Biochemist: The target is the bacterial transcriptional regulator MraZ: MGWAARDFRSANEKTGSFLKRFRAALKRSESVDLFLSTYENKLDAKGRVSVPAPYRSVLERNRSPLYIYKSLTLPCLEGCGPERISQIVDAIDDMDSLSKEAEVLQTMLFSAQEMKIDSDGRMLLPAEFVEFAELDGVALFAGIGRSFQIWRPDRHQQRELESREQASERGVPRLTLGRRGGQGDR

The starting binder is a nanobody: QWQLVESGGGLVQAGGSLRLSCTASGFTVSMYSMAWYRQTAGNEREWVAFILSDGLLLYAKSVKGRFTISRDNAKNTVYLQMNSLKPEDTAVYYCATSRSFLALLSDEAYWGQGTPVTVSS

This is the structural model for those sequences.
Amino acid sequence: MGWAARDFRSANEKTGSFLKRFRAALKRSESVDLFLSTYENKLDAKGRVSVPAPYRSVLERNRSPLYIYKSLTLPCLEGCGPERISQIVDAIDDMDSLSKEAEVLQTMLFSAQEMKIDSDGRMLLPAEFVEFAELDGVALFAGIGRSFQIWRPDRHQQRELESREQASERGVPRLTLGRRGGQGDR
Amino acid sequence: QWQLVESGGGLVQAGGSLRLSCTASGFTVSMYSMAWYRQTAGNEREWVAFILSDGLLLYAKSVKGRFTISRDNAKNTVYLQMNSLKPEDTAVYYCATSRSFLALLSDEAYWGQGTPVTVSS
């Protein structure tokens, strides 16, 4: 109640230029601190799984809690720090607060759970998360920048393959990379 | 790998309409969330509309009721139909996607080159 959203909105209204500069500086300082690459780790019967060591390093440098939640649109889990949470709140503030769209995003936010990483680098995934993502014995961690996803490995592979194959049937694939690491381009 | 190419921008009178197109390659548009963003000079990009992989549509308050996002899966293309255009809609419009809707929402995305739209009064 009255938490981060209210604080962020007030600051944004009066110091929008400052916040833009602050966010740009934060993004530059975190360019080395991204969740990258994929890793497969064993998941035990209780839902315990190692968080990849490079991902743990990102979390430690930021001294941030880890939040895990069910993806809104994909059959996977997502992990992030509190900065991503505040960005979602900002986006909701740009919506009609009574809209169904805002309600859906708010419901997703409230379902997020803070995860403790033990001294062995493992976290305990709630049973409902394991069931949602249909994890069975192995979990694939896929880095996507300032967040990561947790997938059943074969489902991740199947979706990547189907997506690429269907795109080739409809269009001509090109080998071009476009990346926007948190700064506006030309 | 993933590439987006926008088209359809131009000069239009206030009150008029334009349809922007974004053709994707390297991935299937219906399997990921897609977005239109816009940028005016000296400002950060701002989101305009999303179409999520499950078909949910989201619109910024400033365009709701005037703009419609849609997709044509056979052409691997996403559209932004812009009606009742106003001078403040003048911007460069960008198509975007990410492997995560939340990354896309927070401006962490694959971007097209942009297509400029000018709305004259």

How does it sit on the target?

Structural biologist: The structures and the effect of every mutation are computed predictions, not measurements. Numbering runs sequentially along each chain, without an antibody scheme. The binder's CDR1 loop lies along the target helix carrying Ser163, and CDR2 sits by target Thr73 and Glu101. CDR3 meets a hydrophobic patch that includes target Ile88 and Met108, with the charged Glu78 and Arg84 alongside.

Biochemist: What would you anticipate from glycine in place of the binder's Ser100?

Structural biologist: A large decline in predicted binding. This CDR3 serine hydrogen-bonds to target Glu78, and the variant has no reliable pose. Glycine removes the hydroxyl and may also loosen the loop.

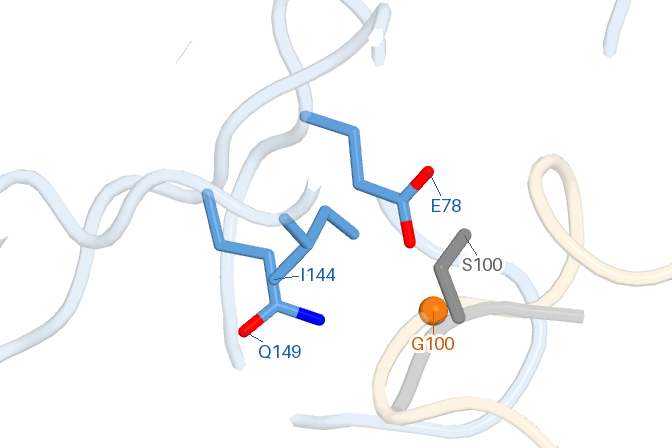
Glycine in place of Ser100, with the old side chain gray, the new residue orange and target Glu78, Ile144 and Gln149 blue. These views use one predicted model apiece and draw its polar contacts as dashes; some don't hold up in repeat predictions, and the text doesn't count them.

Biochemist: Will asparagine in place of Thr28, with tryptophan in place of Glu108, make binding worse?

Structural biologist: Yes, it is predicted to be far worse. In CDR1, Thr28 hydrogen-bonds to target Ser163 and Ala167. In CDR3, Glu108 forms a salt bridge with target Arg84, which tryptophan cannot make. The variant cannot be placed confidently, and the two effects cannot be separated.

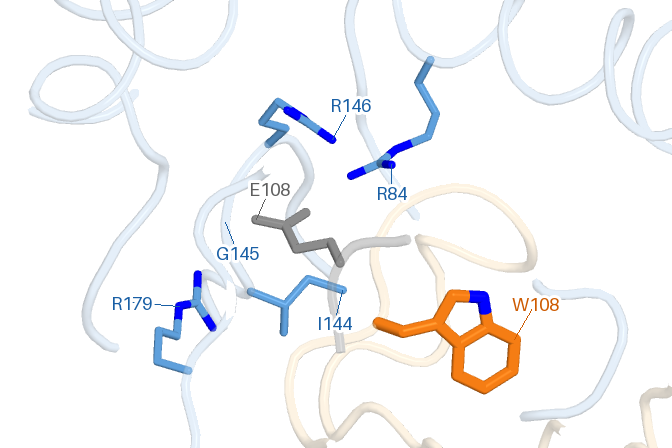
Tryptophan in place of Glu108, laid onto the parent pose near target Arg84, Gly145 and Arg146.

Biochemist: Would valine in place of Leu58 leave binding unaffected?

Structural biologist: No, computed binding drops sharply, and the pose becomes uncertain. Leu58 in CDR2 rests against target Glu101. Valine is also hydrophobic, but may be too short to reach.

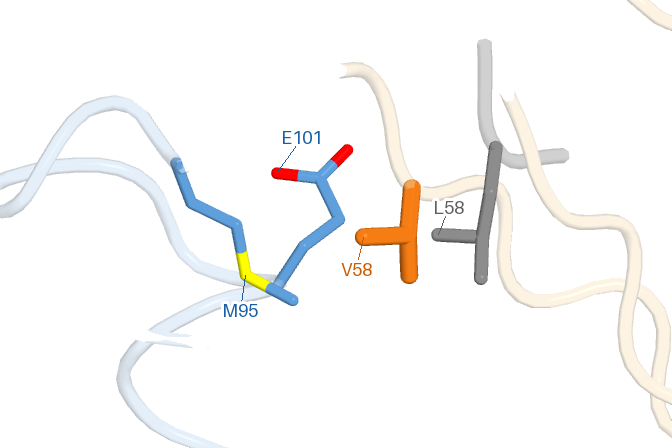
Valine in place of Leu58, with target Met95 and Glu101.

Biochemist: Should I expect a boost from histidine in place of Phe27?

Structural biologist: No, expect a decline. This CDR1 ring only grazes target Ser163 and Ala167, and the variant lacks a dependable pose, so contacts explain little. Phenylalanine may support the loop's own shape.

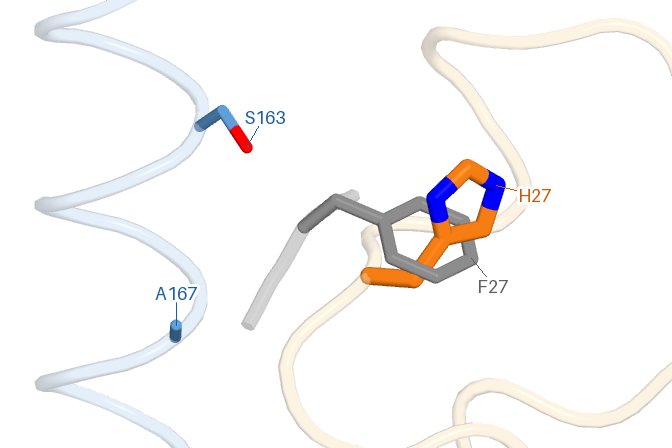
Histidine in place of Phe27, with target Ser163 and Ala167.

Biochemist: Phenylalanine in place of Glu108: good idea or bad?

Structural biologist: Bad, as predicted binding falls steeply, with no settled pose. Besides pairing with target Arg84, the glutamate lies against Gly145 and hydrogen-bonds to the Arg146 backbone. A neutral ring can replace neither polar interaction, which suggests the carboxylate matters.

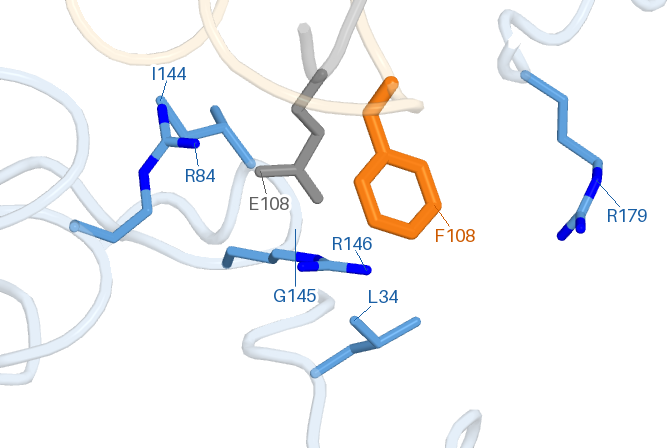
Phenylalanine in place of Glu108, with target Arg84, Gly145 and Arg146.

Biochemist: Does asparagine in place of Ser33, with arginine in place of Leu57, improve on the parent sequence?

Structural biologist: No, modelled binding is much weaker. Ser33 in CDR1 just brushes target Thr73, as Leu57 in CDR2 does target Glu101. With no trustworthy pose for the variant, such light contacts leave the loss unexplained.

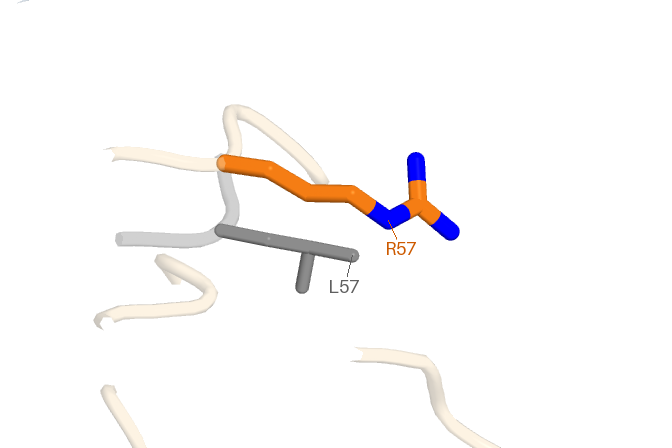
Arginine in place of Leu57, with no target residue close enough to draw.

Biochemist: What would come of leucine in place of Met31 and leucine in place of Phe101?

Structural biologist: A large predicted decline. Met31 in CDR1 nestles against target Arg159, Glu162 and Ser163, while Phe101 in CDR3 covers target Leu72 and Leu105. Both positions stay hydrophobic, yet no convincing pose emerges, so shape probably matters at one or both.

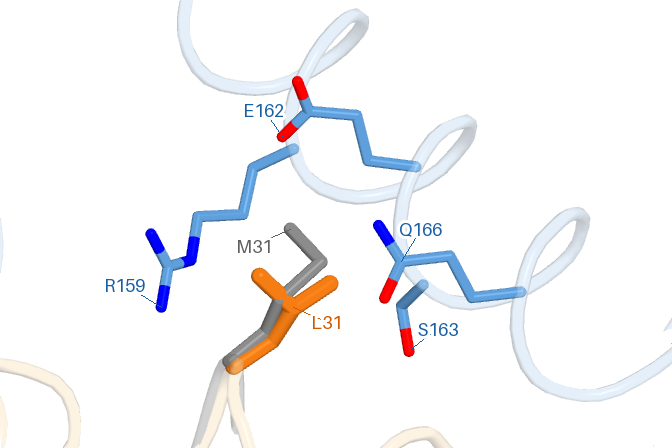
Leucine in place of Met31, with target Arg159, Glu162 and Ser163.

Biochemist: Is a variant with tyrosine in place of Ser100 and glycine in place of Glu108 going to bind worse?

Structural biologist: Yes, far worse in the prediction, and its placement is unclear. Tyrosine may crowd the spot where serine meets target Glu78, and glycine gives up the charge that pairs with target Arg84. Either could be responsible.

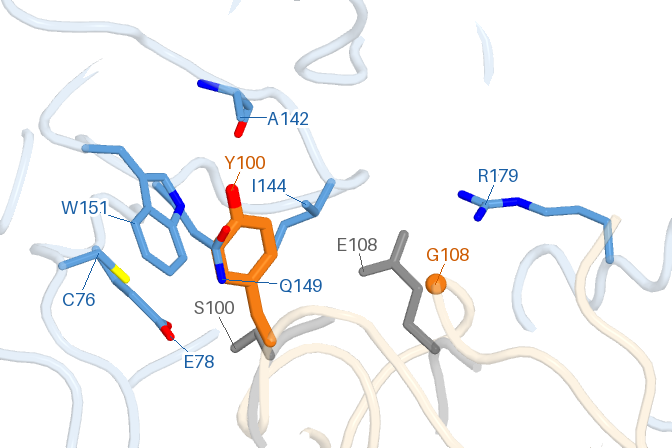
Tyrosine in place of Ser100 and glycine in place of Glu108, laid onto the parent pose near target Glu78, Ile144 and Gln149.

Biochemist: Is it true that arginine in place of Leu58 would make no difference?

Structural biologist: No, predicted binding drops heavily. Arginine might seem a natural partner for target Glu101, but there is no reliable pose to support a salt bridge. Taken with valine, this suggests that leucine's particular fit is what counts.

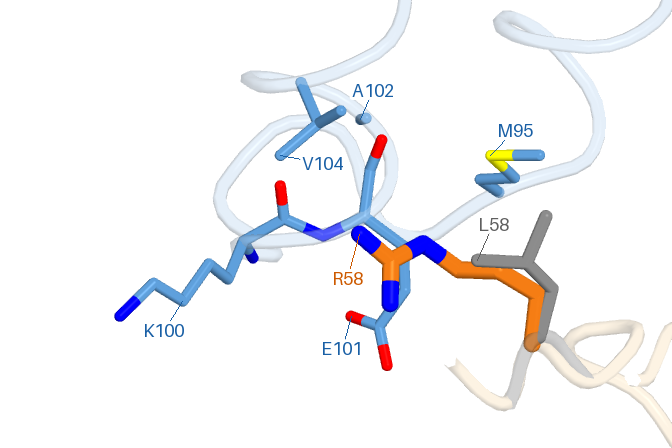
Arginine in place of Leu58, laid onto the parent pose near target Met95, Lys100 and Glu101.

Biochemist: Should proline in place of Thr28 boost binding?

Structural biologist: Yes, a boost is predicted, and this becomes the parent sequence. Proline keeps the packing against target Ser163 and Gln166 but loses threonine's hydrogen bonds. Binder Ser30 gains a hydrogen bond to target Gln166, and binder Tyr32 gains one to target Ser163, while binder Ser53 loses its bond to the target's Thr73 backbone. Proline's rigidity may hold CDR1 in a shape that suits the helix.

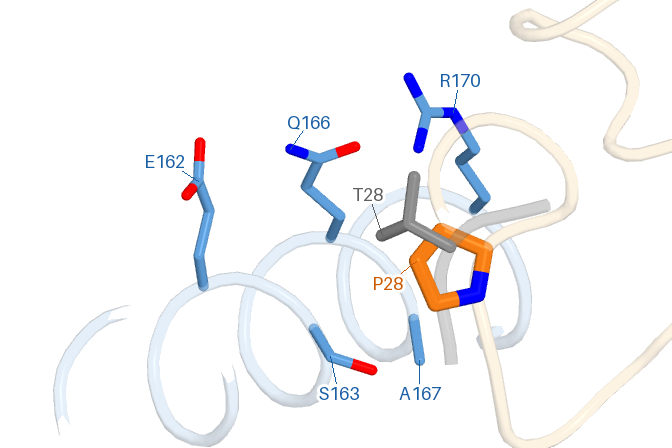
Proline in place of Thr28, with target Ser163, Gln166 and Ala167.

Biochemist: Histidine in place of Pro28, plus histidine in place of Tyr59: good or bad for binding?

Structural biologist: Bad, with a large computed loss and no clear pose. Proline's fit against target Ser163 and Gln166 is given up. Tyr59 in CDR2 hydrogen-bonds to target Glu101 through its backbone, so any effect there may be indirect. Neither mutation can be singled out.

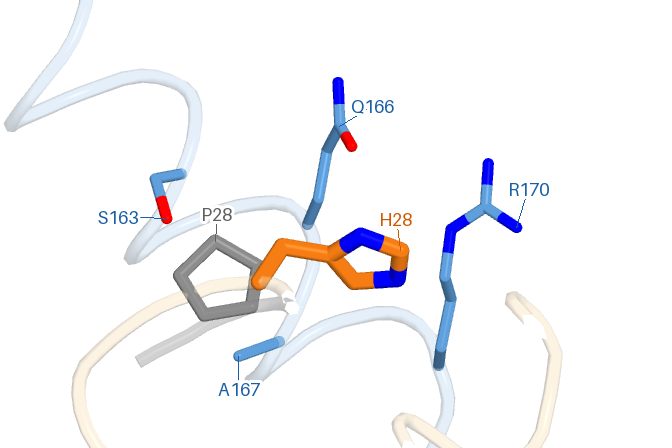
Histidine in place of Pro28, with target Ser163, Gln166 and Ala167.

Biochemist: Compared with the parent sequence, does aspartate in place of Pro28 improve binding?

Structural biologist: No, predicted binding declines greatly. Aspartate still touches target Ser163 and Gln166 and restores backbone hydrogen bonding to Ser163, and the backbone of binder Leu57 gains a bond to target Lys100. But the bonds from binder Ser30 and Tyr32 vanish, and binder Phe101 leaves target Leu72. How position 28 arranges its neighbours seems to matter more than its own hydrogen bonds.

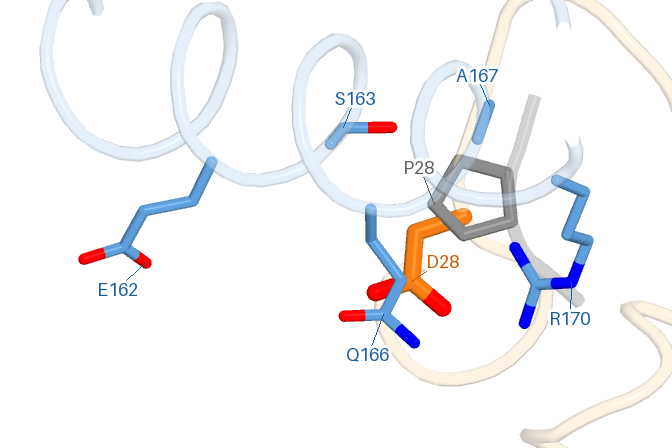
Aspartate in place of Pro28, with target Glu162, Ser163 and Gln166.

Biochemist: With Pro28 retained, what would you anticipate from arginine in place of Leu58?

Structural biologist: Again a large predicted decline, with an unresolved pose. The altered CDR1 apparently cannot make up for losing leucine's contact with target Glu101.

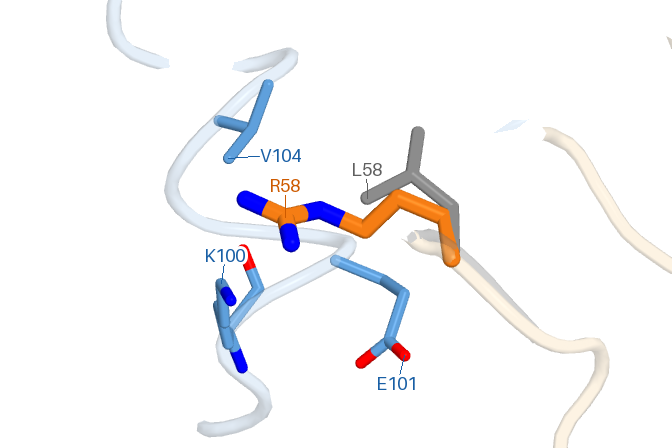
Arginine in place of Leu58, laid onto the parent pose near target Lys100, Glu101 and Val104.

Biochemist: Will arginine in place of Leu102 weaken binding?

Structural biologist: Yes, severely, by the prediction. This CDR3 leucine sits among target Tyr69, Arg84, Ile88 and Met108. The variant has no credible pose, plausibly because it pushes a positive charge into a largely hydrophobic site beside another arginine.

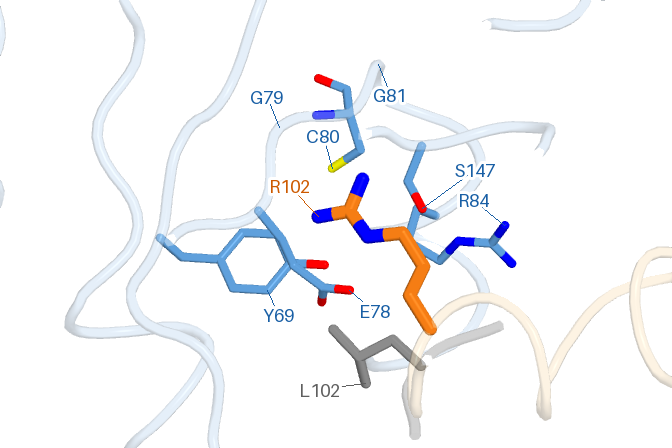
Arginine in place of Leu102, laid onto the parent pose near target Tyr69, Glu78 and Arg84.

Biochemist: Would tyrosine in place of Asp107 leave binding as it is?

Structural biologist: No, predicted binding rises, and the mutation joins Pro28 in the parent sequence. Neither residue at this CDR3 position keeps steady contact with the target, but neighbouring Ser106 now packs against target Arg84. The benefit looks indirect.

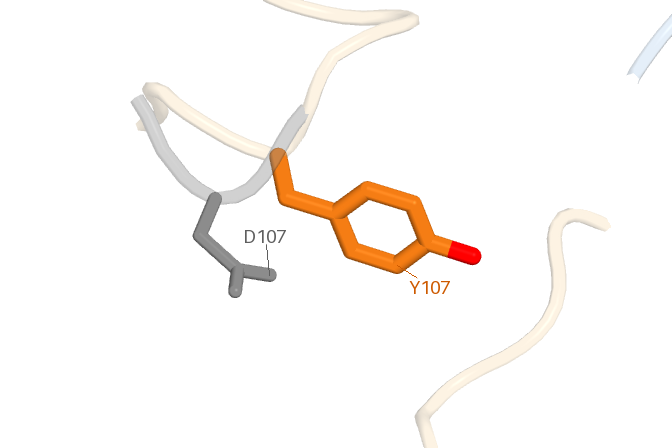
Tyrosine in place of Asp107, with no target residue close enough to draw.

Biochemist: Should I expect a gain from isoleucine in place of Leu56 and asparagine in place of Ser100?

Structural biologist: No, expect a decline. Leu56 in CDR2 leans on target Lys100 and Val104, whereas isoleucine makes no lasting contact. Asparagine keeps the hydrogen bond to target Glu78 and adds packing against Ile144. The lost CDR2 contact may be the cost, but the pose also shifts, and neither mutation is isolated.

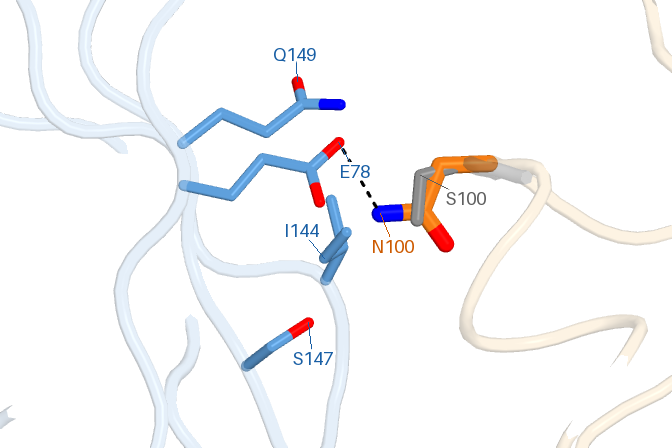
Asparagine in place of Ser100, with target Glu78, Ile144 and Gln149.

Biochemist: Tyrosine in place of Ser30, with glutamine in place of Tyr107: good idea or bad?

Structural biologist: Good, as predicted affinity rises, and both are kept. In CDR1, tyrosine trades serine's hydrogen bond to target Gln166 for one to Glu162, and lies against target Gln166 and Arg170. Binder Gln107, like the tyrosine before it, has no steady target contact. The broader CDR1 contact is a plausible cause, though the gain belongs to the pair.

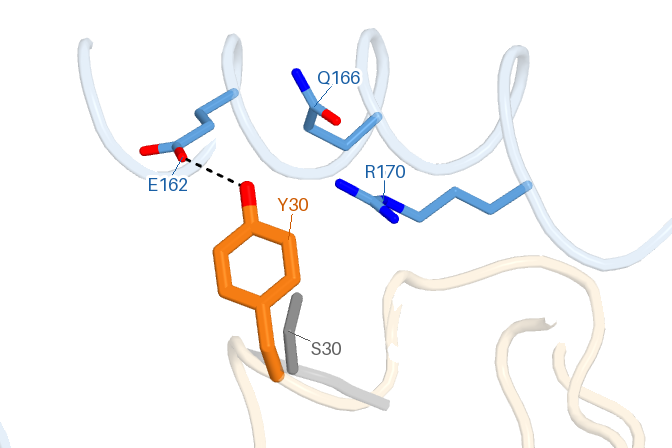
Tyrosine in place of Ser30, with target Glu162, Gln166 and Arg170.

Biochemist: Which variant ranks highest overall?

Structural biologist: That one, carrying Pro28, Tyr30 and Gln107. It has a confidently modelled interface and is predicted to bind far better than the start. Its sequence is: QWQLVESGGGLVQAGGSLRLSCTASGFPVYMYSMAWYRQTAGNEREWVAFILSDGLLLYAKSVKGRFTISRDNAKNTVYLQMNSLKPEDTAVYYCATSRSFLALLSQEAYWGQGTPVTVSS

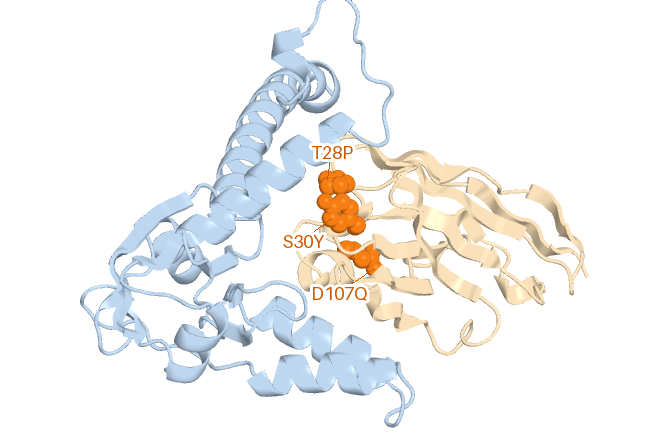
The whole final complex, with the target pale blue, the binder pale orange and the side chains that differ from the start as orange spheres.

Biochemist: So what does MraZ want from a binder?

Structural biologist: In CDR1, the predictions favor rigid proline at 28 against the target's Ser163 helix, with Met31 and Phe27 retained. They also favor tyrosine at 30 together with glutamine at 107, a CDR3 position where a neutral residue appears preferable to aspartate.

Elsewhere in CDR3, they favor hydrophobic Phe101 and Leu102 on the target's nonpolar patch, a small hydrogen-bonding serine at 100 for target Glu78, and glutamate at 108 for target Arg84. In CDR2, they favor leucine at 58 and, less certainly, at 56.

They argue against aspartate at 28, valine or arginine at 58, glycine at 100, arginine at 102, and aromatic rings at 108. Even a conservative mutation or a tempting charge pair can be costly in these predictions when it disturbs an existing fit.